Designing a nanobody against a bacterial dihydrofolate reductase

The target was a bacterial dihydrofolate reductase, the enzyme that reduces dihydrofolate to tetrahydrofolate.

Target sequence: MNNKREKKIVAIWAEDDRHLIGVKGSLPWHLPKELNHFKEMTMGQALLMGRVTFDGMNRRVLPGRDTLILTHDPQFKAEGVSIVHSVPEALSWYRQQDKSLFIVGGASIYKAFESYYDKIIKTSVHGQFEGDTYFPLRDFSSFQEISQAFFEKDENNSHDFTVTVLEKKE

The starting binder was a nanobody: EVQLVESGGGVVQPGGSLRLSCVASRITGGPAAMAWYRQTPGNQRDWLATIEINGRTLYADSVKGRFTVSRDNAKNTVYLQMNSLRPEDTALYYCRDVYFDYWGQGTLVTVSS

Modelled complex:
Amino acid sequence: MNNKREKKIVAIWAEDDRHLIGVKGSLPWHLPKELNHFKEMTMGQALLMGRVTFDGMNRRVLPGRDTLILTHDPQFKAEGVSIVHSVPEALSWYRQQDKSLFIVGGASIYKAFESYYDKIIKTSVHGQFEGDTYFPLRDFSSFQEISQAFFEKDENNSHDFTVTVLEKKE
Amino acid sequence: EVQLVESGGGVVQPGGSLRLSCVASRITGGPAAMAWYRQTPGNQRDWLATIEINGRTLYADSVKGRFTVSRDNAKNTVYLQMNSLRPEDTALYYCRDVYFDYWGQGTLVTVSS
């Protein structure tokens, strides 16, 4: 009998020393190891993002993952994605299927789901960058740190980073 | 996909020791952090310990000093050495792939005189 994978609502992000997560809808850095970490965590699962984040990716649909766009625009359409217009609609979608739902930004989207996260996967990029968008939440007292992994810089990755996993208590 | 199989549970007297094993059918990729949890009837699963791919460990306060997690990456196996066992350690013990959320079926530990 195969072991069952348990689906989760997951906040996943990377931030610098000052909690910066973005510049004009894009990442402030280019760190191939961190990008690969994001790919590995999310492959085969579902992503939920706002329109600004999607536009910052030039509306690219990432292969191997279901993509949901949360927008209040009832006329918004894009090829290869599902559109939801509210948090309750996104949660309804989540309940009707078996994949984990990764909330991947931007800032207002992370905030909109603040009471629903089961799990947090946070990358702390050890450095300071210039940008305009910051992670909106600071209180993680209802979560337990259960993992921390360090990744060293190299010739293709200009900064060290640490990945921390937090899990909702209770 | 990935299968996790726990073994080594059984009945032991208070003060005794047990070693649990968790064998993974393959490495999942990514950080490959593995954790042990336990569950008593009517309660949520409680996190006990995590071991990272490089051997670094984290422990819940309730088991520090009594439990030791280790791994043998060549065998895709994680161990939980449990010492100085108490009746309140009686539970179903699970291993978990932390990042990909695979769970084993559990192995029962009973601490009873």
């Amino acid at each position: 009998m195969n072991n069952k994978r348990e689906k989760k609502i997951v906040a996943i992000w990377a931030e610098d020393d000052r909690h910066l997560i973005g510049v004009k809808g894009s990442l402030p850095w280019h760190l191939p190891k961190e990008l690969n970490h994001f790919k590995e965590m999310t492959m085969g699962q579902a992503l939920l993002m706002g329109r600004v984040t999607f536009d910052g990716m030039n509306r690219r649909v990432l292969p191997g993952r279901d993509t949901l766009i949360l927008t209040h625009d009832p006329q918004f359409k894009a090829e290869g994605v599902s559109i939801v217009h509210s948090v309750p609609e996104a949660l309804s979608w989540y309940r009707q299927q078996d994949k984990s739902l990764f909330i991947v930004g931007g800032a207002s989207i992370y905030k909109a789901f603040e009471s629903y996260y089961d799990k947090i996967i946070k990358t702390s990029v050890h450095g300071q960058f210039e940008g305009d968008t910051y992670f909106p939440l600071r209180d993680f007292s209802s979560f337990q740190e259960i993992s921390q992994a360090f990744f060293e810089k190299d010739e293709n990755n200009s900064h060290d980073f640490t990945v921390t996993v937090l899990e909702k208590k209770e | 996909e990935v299968q996790l199989v726990e073994s080594g549970g059984g009945v032991v007297q208070p003060g005794g020791s047990l070693r649990l094993s968790c064998v993974a059918s393959r490495i999942t990729g990514g950080p490959a952090a593995m954790a042990w949890y336990r569950q008593t009837p009517g309660n949520q699963r409680d996190w006990l310990a995590t071991i990272e791919i490089n051997g670094r460990t984290l422990y819940a306060d309730s088991v520090k000093g009594r439990f030791t997690v280790s791994r043998d990456n060549a065998k895709n196996t994680v161990y939980l050495q449990m010492n100085s066992l108490r009746p309140e350690d009686t539970a179903l013990y699970y291993c978990r792939d932390v990042y990909f959320d695979y769970w084993g079926q559990g192995t029962l530990v009973t601490v009873s005189s």

Residues are numbered sequentially along each chain, not by an antibody scheme. The site joined the target's charged N-terminal tail, a sheet running from K119 and I121 across to I146, and a neighbouring helix bearing M41. The nanobody met it with CDR2, CDR3 and part of its framework.

All structures and effects of sequence changes were inferred from a prediction model, and none was measured. Each step made replacements in the baseline, the best binder up to that point, and was compared with it.

Step 1. We began in CDR2 with E52Q. The glutamate had hydrogen-bonded to the target's S147 and the backbone of Q148. The predicted outcome for binding was a steep decline. The complex could not be placed reliably, so there were no new contacts to read. Glutamine is nearly the same shape but neutral, which suggested that the charge mattered.

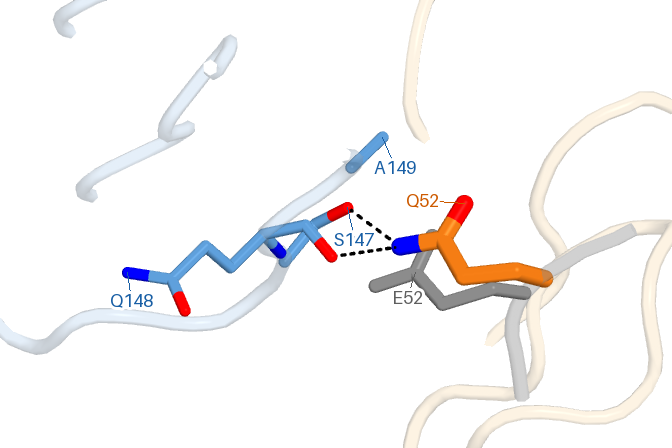
E52Q beside target S147, Q148 and A149, with the old side chain in gray, the new one in orange and target residues in blue. Dashes in these pictures mark polar contacts in a single prediction; the text counts only contacts that most of the models share.

Step 2. Next came P31E/T50Y/F100N. P31 in CDR1 had grazed target H37, M41 and F151. T50 in CDR2 had packed and hydrogen-bonded at target I146, while F100 in CDR3 had rested on target R5, E40 and M41. Under this variant, interaction was predicted to be strongly disfavoured. No dependable pose emerged. Crowding at 50 or losing the ring at 100 could have been responsible, but neither was isolated.

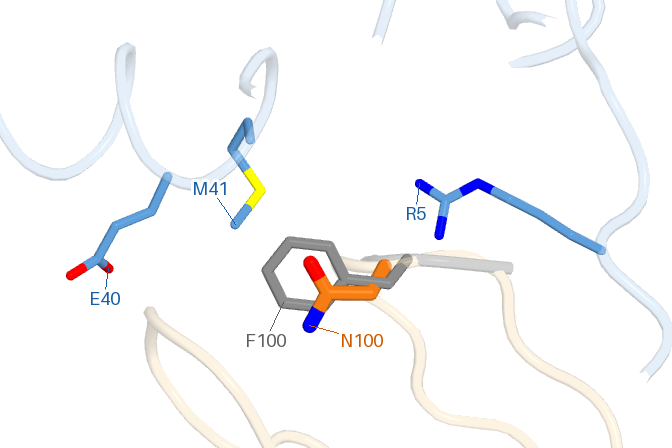
F100N with target R5, E40 and M41.

Step 3. In G29V/V98L/D101N, the CDR1 glycine had only brushed target E40. In CDR3, V98 had packed on target I146 and V165, and D101 had paired with target K119, leaned on K8 and made a backbone bond to E6. The variant lost a great deal of predicted affinity. Its placement was uncertain. Removing the salt bridge was one possible cause, and lengthening a snugly packed valine was another.

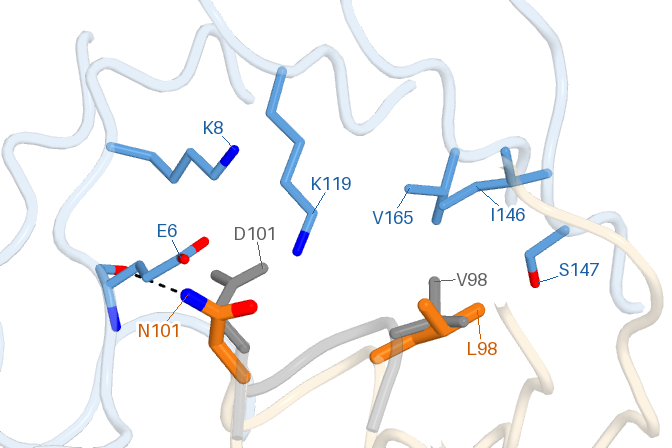
D101N and V98L among target E6, K8, K119, I146 and V165.

Step 4. E52D shortened the side chain that had reached target S147 and Q148, while preserving its charge. With it in place, the binder was expected to bind far worse. The model found no convincing arrangement. Taken with step 1, this implied that the position needed both the carboxylate and enough length to deliver it.

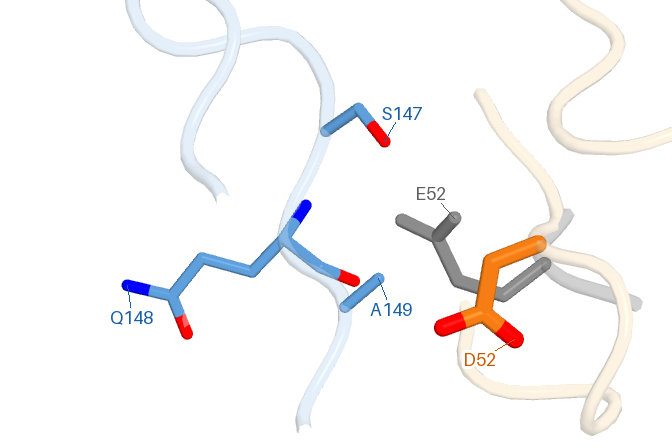
E52D near target S147, Q148 and A149.

Step 5. P31Y/E52T/R56Y replaced the same hydrogen-bonding glutamate, the proline near target H37, M41 and F151, and a CDR2 arginine that had skimmed target Q148. The computed effect was unfavourable for binding. No pose could be trusted. Threonine lacks both the charge and reach of glutamate, although the tyrosines may also have contributed.

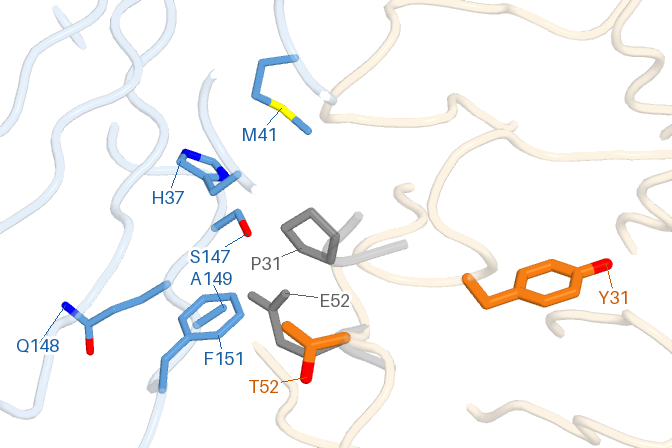
P31Y and E52T laid onto the earlier design's pose, with target H37, M41, S147, Q148 and F151.

Step 6. G29H added a ring in CDR1, where glycine had scarcely met target E40. The prediction for binding was essentially no change. The histidine found no lasting partner on the target, so this position probably lay outside the working interface. The baseline stayed as it was.

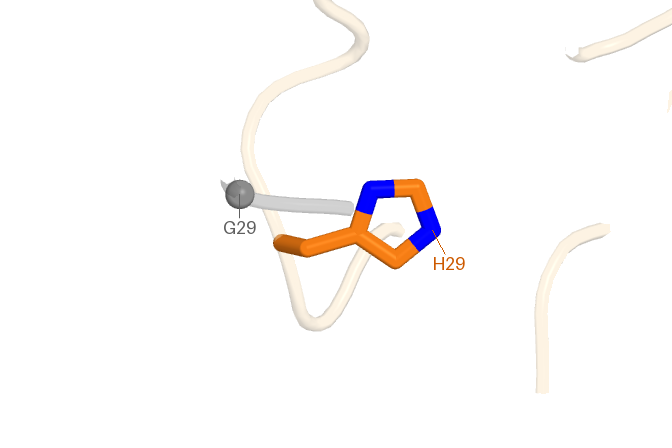
G29H, with no target residue close enough to be drawn.

Step 7. Y99E put an acid into CDR3. The tyrosine had packed against target M41, I121, V163 and V165, with hydrogen bonds to S147 and the backbone of that interface's K119 partner. The predicted outcome for binding was an improvement, and this became the baseline. Glutamate kept only the packing on M41. Elsewhere, binder T50 gained contact with target S147, and binder F100 lost target E40. The contacts did not explain the gain, though the tyrosine may have fitted imperfectly.

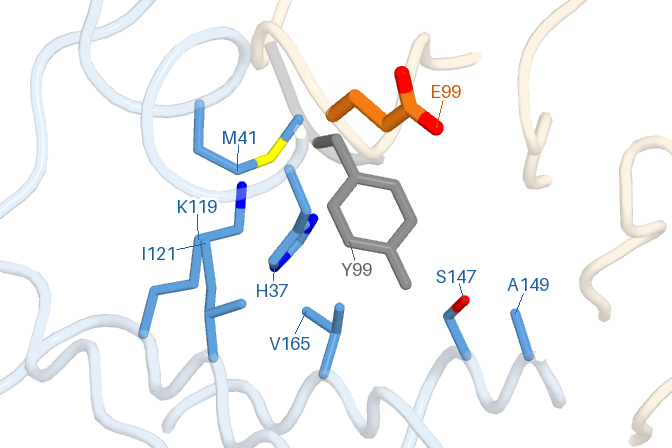
Y99E among target H37, M41, K119, I121, S147 and V165.

Step 8. In E52Q/L58N/F100L, the glutamate had engaged target S147 and Q148, the CDR2 leucine had lain against target E145, and the phenylalanine against target R5 and M41. Interaction was predicted to be disfavoured. Q52 lost the hydrogen bond to S147, N58 had no stable contact, and L100 only grazed the helix. The framework's Y37 and W47 also lost their hold on target E167 and Q144, respectively. The interface seemed to have loosened broadly, with no single replacement clearly responsible.

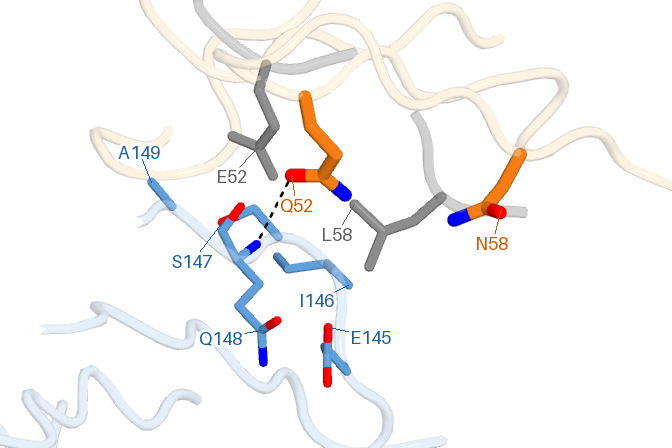
E52Q and L58N along target E145 to A149.

Step 9. A33D/E52D/D101W changed a CDR1 alanine that had just reached target S147, the glutamate bonded to S147 and Q148, and the aspartate lying against target K8 and K119. The variant's computed affinity fell sharply. It had no reliable pose. E52D had already been costly alone, and a bulky tryptophan could not have supplied the salt bridge to K119.

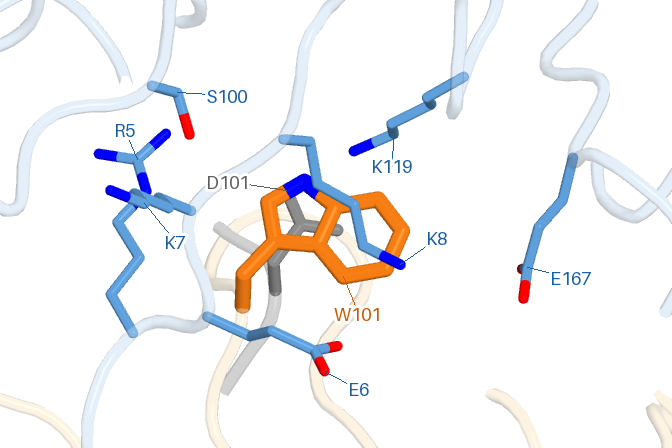
D101W laid onto the earlier design's pose, near target E6, K8, K119 and E167.

Step 10. R56K/R96K/D101E preserved each residue's charge. R56 had been marginal at target Q148. R96 in CDR3 had formed a salt bridge to target E167, close to the positive K8 and K119, and D101 had paired with K119. The binder was expected to bind about as well as before, and the baseline was retained. Both salt bridges survived, and K56 remained peripheral. K96 was clear of K8, but E101 approached the like-charged E167. Small gains and losses here and nearby may have cancelled.

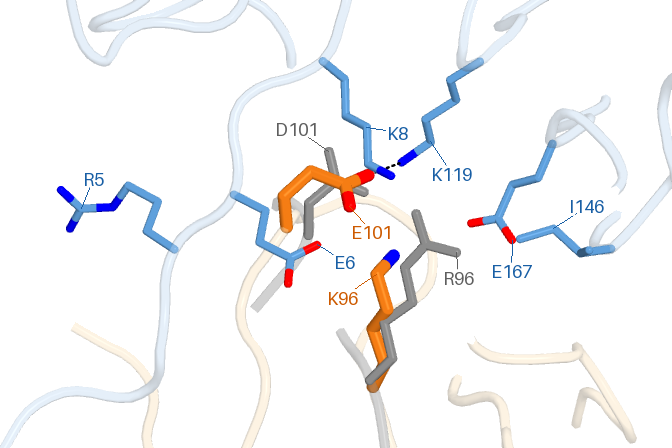
D101E and R96K with target E6, K8, K119 and E167.

Step 11. L58F/R96S/D101E altered the leucine resting on target E145 and the residues that bridged to target E167 and K119. The modelled effect on binding was strongly unfavourable. The complex was too uncertain to inspect. Since E101 had been accommodated beside K96, suspicion fell on the missing positive charge at 96 or the ring at 58.

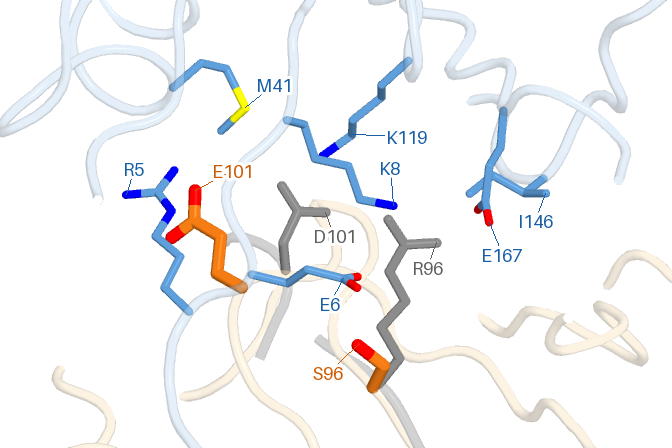
D101E and R96S laid onto the earlier design's pose, with target K8, K119, I146 and E167.

Step 12. E52Q was tried alone again, now in the baseline carrying E99, where E52 had packed on target S147 and hydrogen-bonded to S147 and Q148. The prediction for binding was a loss. Glutamine kept both hydrogen bonds but no longer packed on S147, and binder Y102 lost target K4. A neutral amide probably made weaker bonds than the carboxylate had.

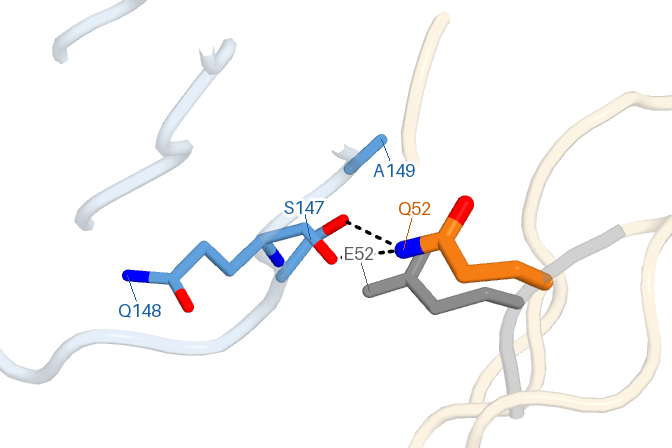
E52Q with target S147, Q148 and A149.

Step 13. Y102R changed the end of CDR3, where the ring had lain against target K4 and R5. The predicted outcome for binding was a large decline. No credible pose remained. An aromatic ring can pack along lysine and arginine side chains, whereas another positive charge would probably have been repelled by them.

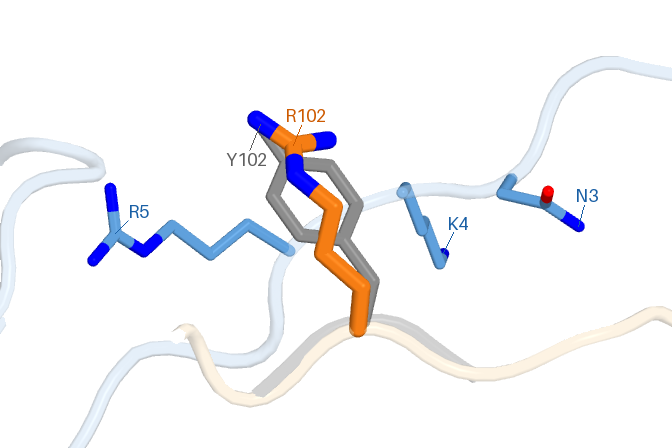
Y102R beside target N3, K4 and R5.

Step 14. R56D/L58K/F100Y replaced the arginine at the fringe of target Q148, the leucine on target E145, and the phenylalanine on target R5 and M41. Interaction was predicted to be favoured, and all three replacements entered the baseline. K58 packed on E145 and added a salt bridge to it. D56 made no consistent contact, and Y100 lightly touched target R5 and E40. The new charge pair was an attractive explanation, but it was not tested separately.

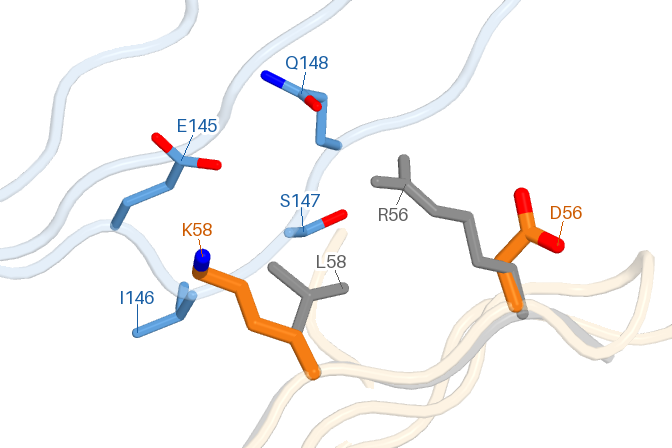
L58K and R56D along target E145, I146, S147 and Q148.

Step 15. D101N, this time alone, neutralised the aspartate that had packed on target K8 and paired with K119. The variant lost much of its predicted affinity. It could not be docked with confidence. Asparagine is similar in size and can make the same backbone bond, so the negative charge was probably essential beside these lysines. That also fitted the tolerance of glutamate in step 10.

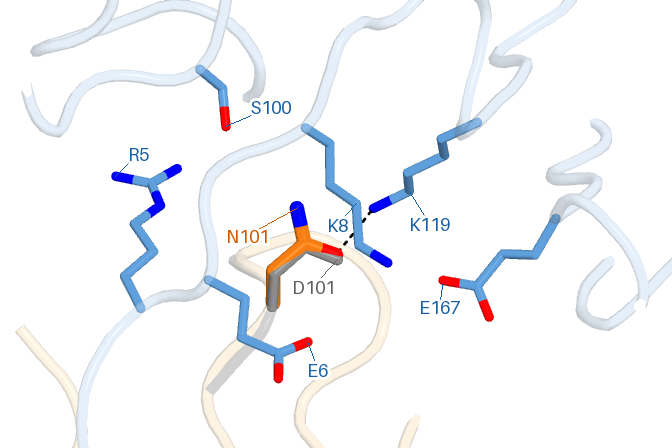
D101N near target E6, K8, K119 and E167.

Step 16. E99F replaced a glutamate that had touched target M41 and made a backbone bond to target K119. With it in place, the binder was expected to bind better, and it became the baseline. The ring retained that bond and packed against target H37, M41, I121, V163 and V165, while binder Y100 settled onto M41. This largely hydrophobic pocket apparently suited phenylalanine. The original tyrosine had occupied it too, yet fared worse than glutamate, so its hydroxyl may have been a liability despite bonding to target S147.

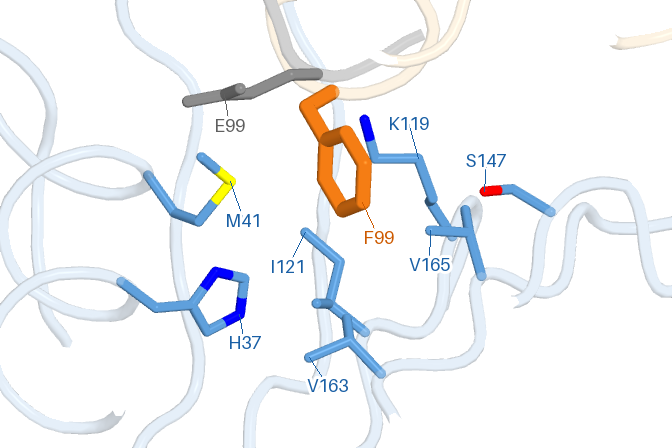
E99F among target H37, M41, I121, V163 and V165.

Step 17. E52Q/K58N/F99L changed the glutamate at target S147 and Q148, the lysine packed on target E145, and the ring in the pocket. The computed effect was highly unfavourable for binding. Q52 bonded only to S147, N58 merely brushed the strand, and L99 reached only M41. Binder T50 and V98 also lost packing on the sheet. Leucine probably underfilled the pocket, but E52Q was harmful alone, so the blame could not be apportioned.

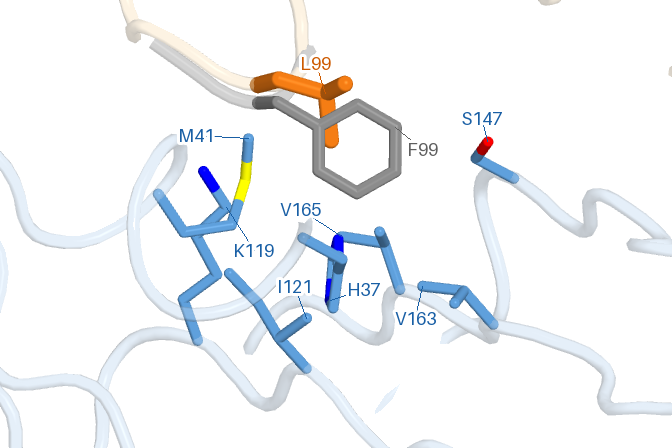
F99L with target H37, M41, I121, V163 and V165.

Step 18. K58F exchanged the lysine lying on target E145 for an aromatic ring. The prediction for binding was a loss. Phenylalanine left E145 and only grazed target Q148. The lysine's salt bridge was no longer evident in this baseline, but a flexible, positive side chain probably still suited an acidic neighbour better than a rigid ring did.

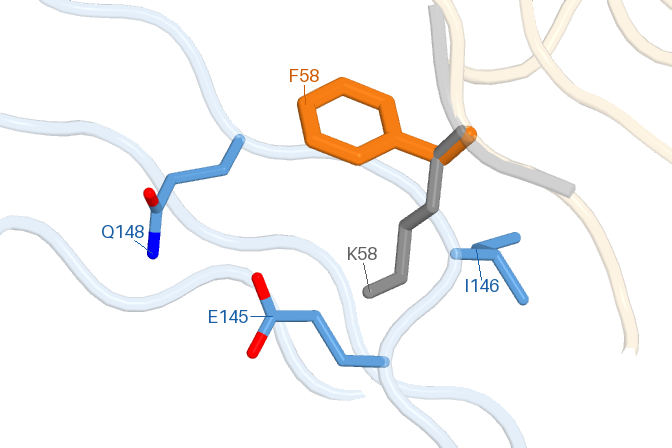
K58F beside target E145, I146 and Q148.

The best design overall was the one from step 16, carrying R56D/L58K/Y99F/F100Y relative to the start. It had a confidently modelled interface and was predicted to bind far better than the starting nanobody.

Final sequence: EVQLVESGGGVVQPGGSLRLSCVASRITGGPAAMAWYRQTPGNQRDWLATIEINGDTKYADSVKGRFTVSRDNAKNTVYLQMNSLRPEDTALYYCRDVFYDYWGQGTLVTVSS

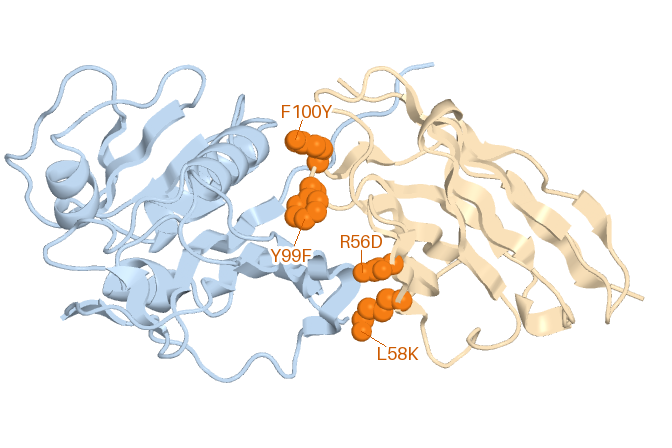
The whole final complex, with the target in pale blue, the binder in pale orange and side chains that differ from the start as orange spheres.

So what did this target want from a binder? In CDR3, the predictions favoured phenylalanine at 99, filling the pocket around target M41, I121, V163 and V165. They favoured an acid at 101 for target K119 and tyrosine at 102 against the basic tail. The best designs also kept a positive residue at 96 for target E167, valine at 98 and an aromatic at 100, although those positions were never changed alone.

In CDR2, the predictions favoured glutamate at 52, with its full length and charge, for target S147 and Q148, and lysine at 58 beside target E145. Binder T50 and the framework's W47 packed on target I146, while framework Y37 held target E167, and R45 and W103 held target E6. Positions 29 and 56 offered little direct contact.

The changes the predictions discouraged most clearly were neutralising or shortening E52, neutralising D101, placing arginine at 102 and putting phenylalanine at 58. Even replacements that looked conservative were costly when they removed the charge or reach that a contact appeared to need.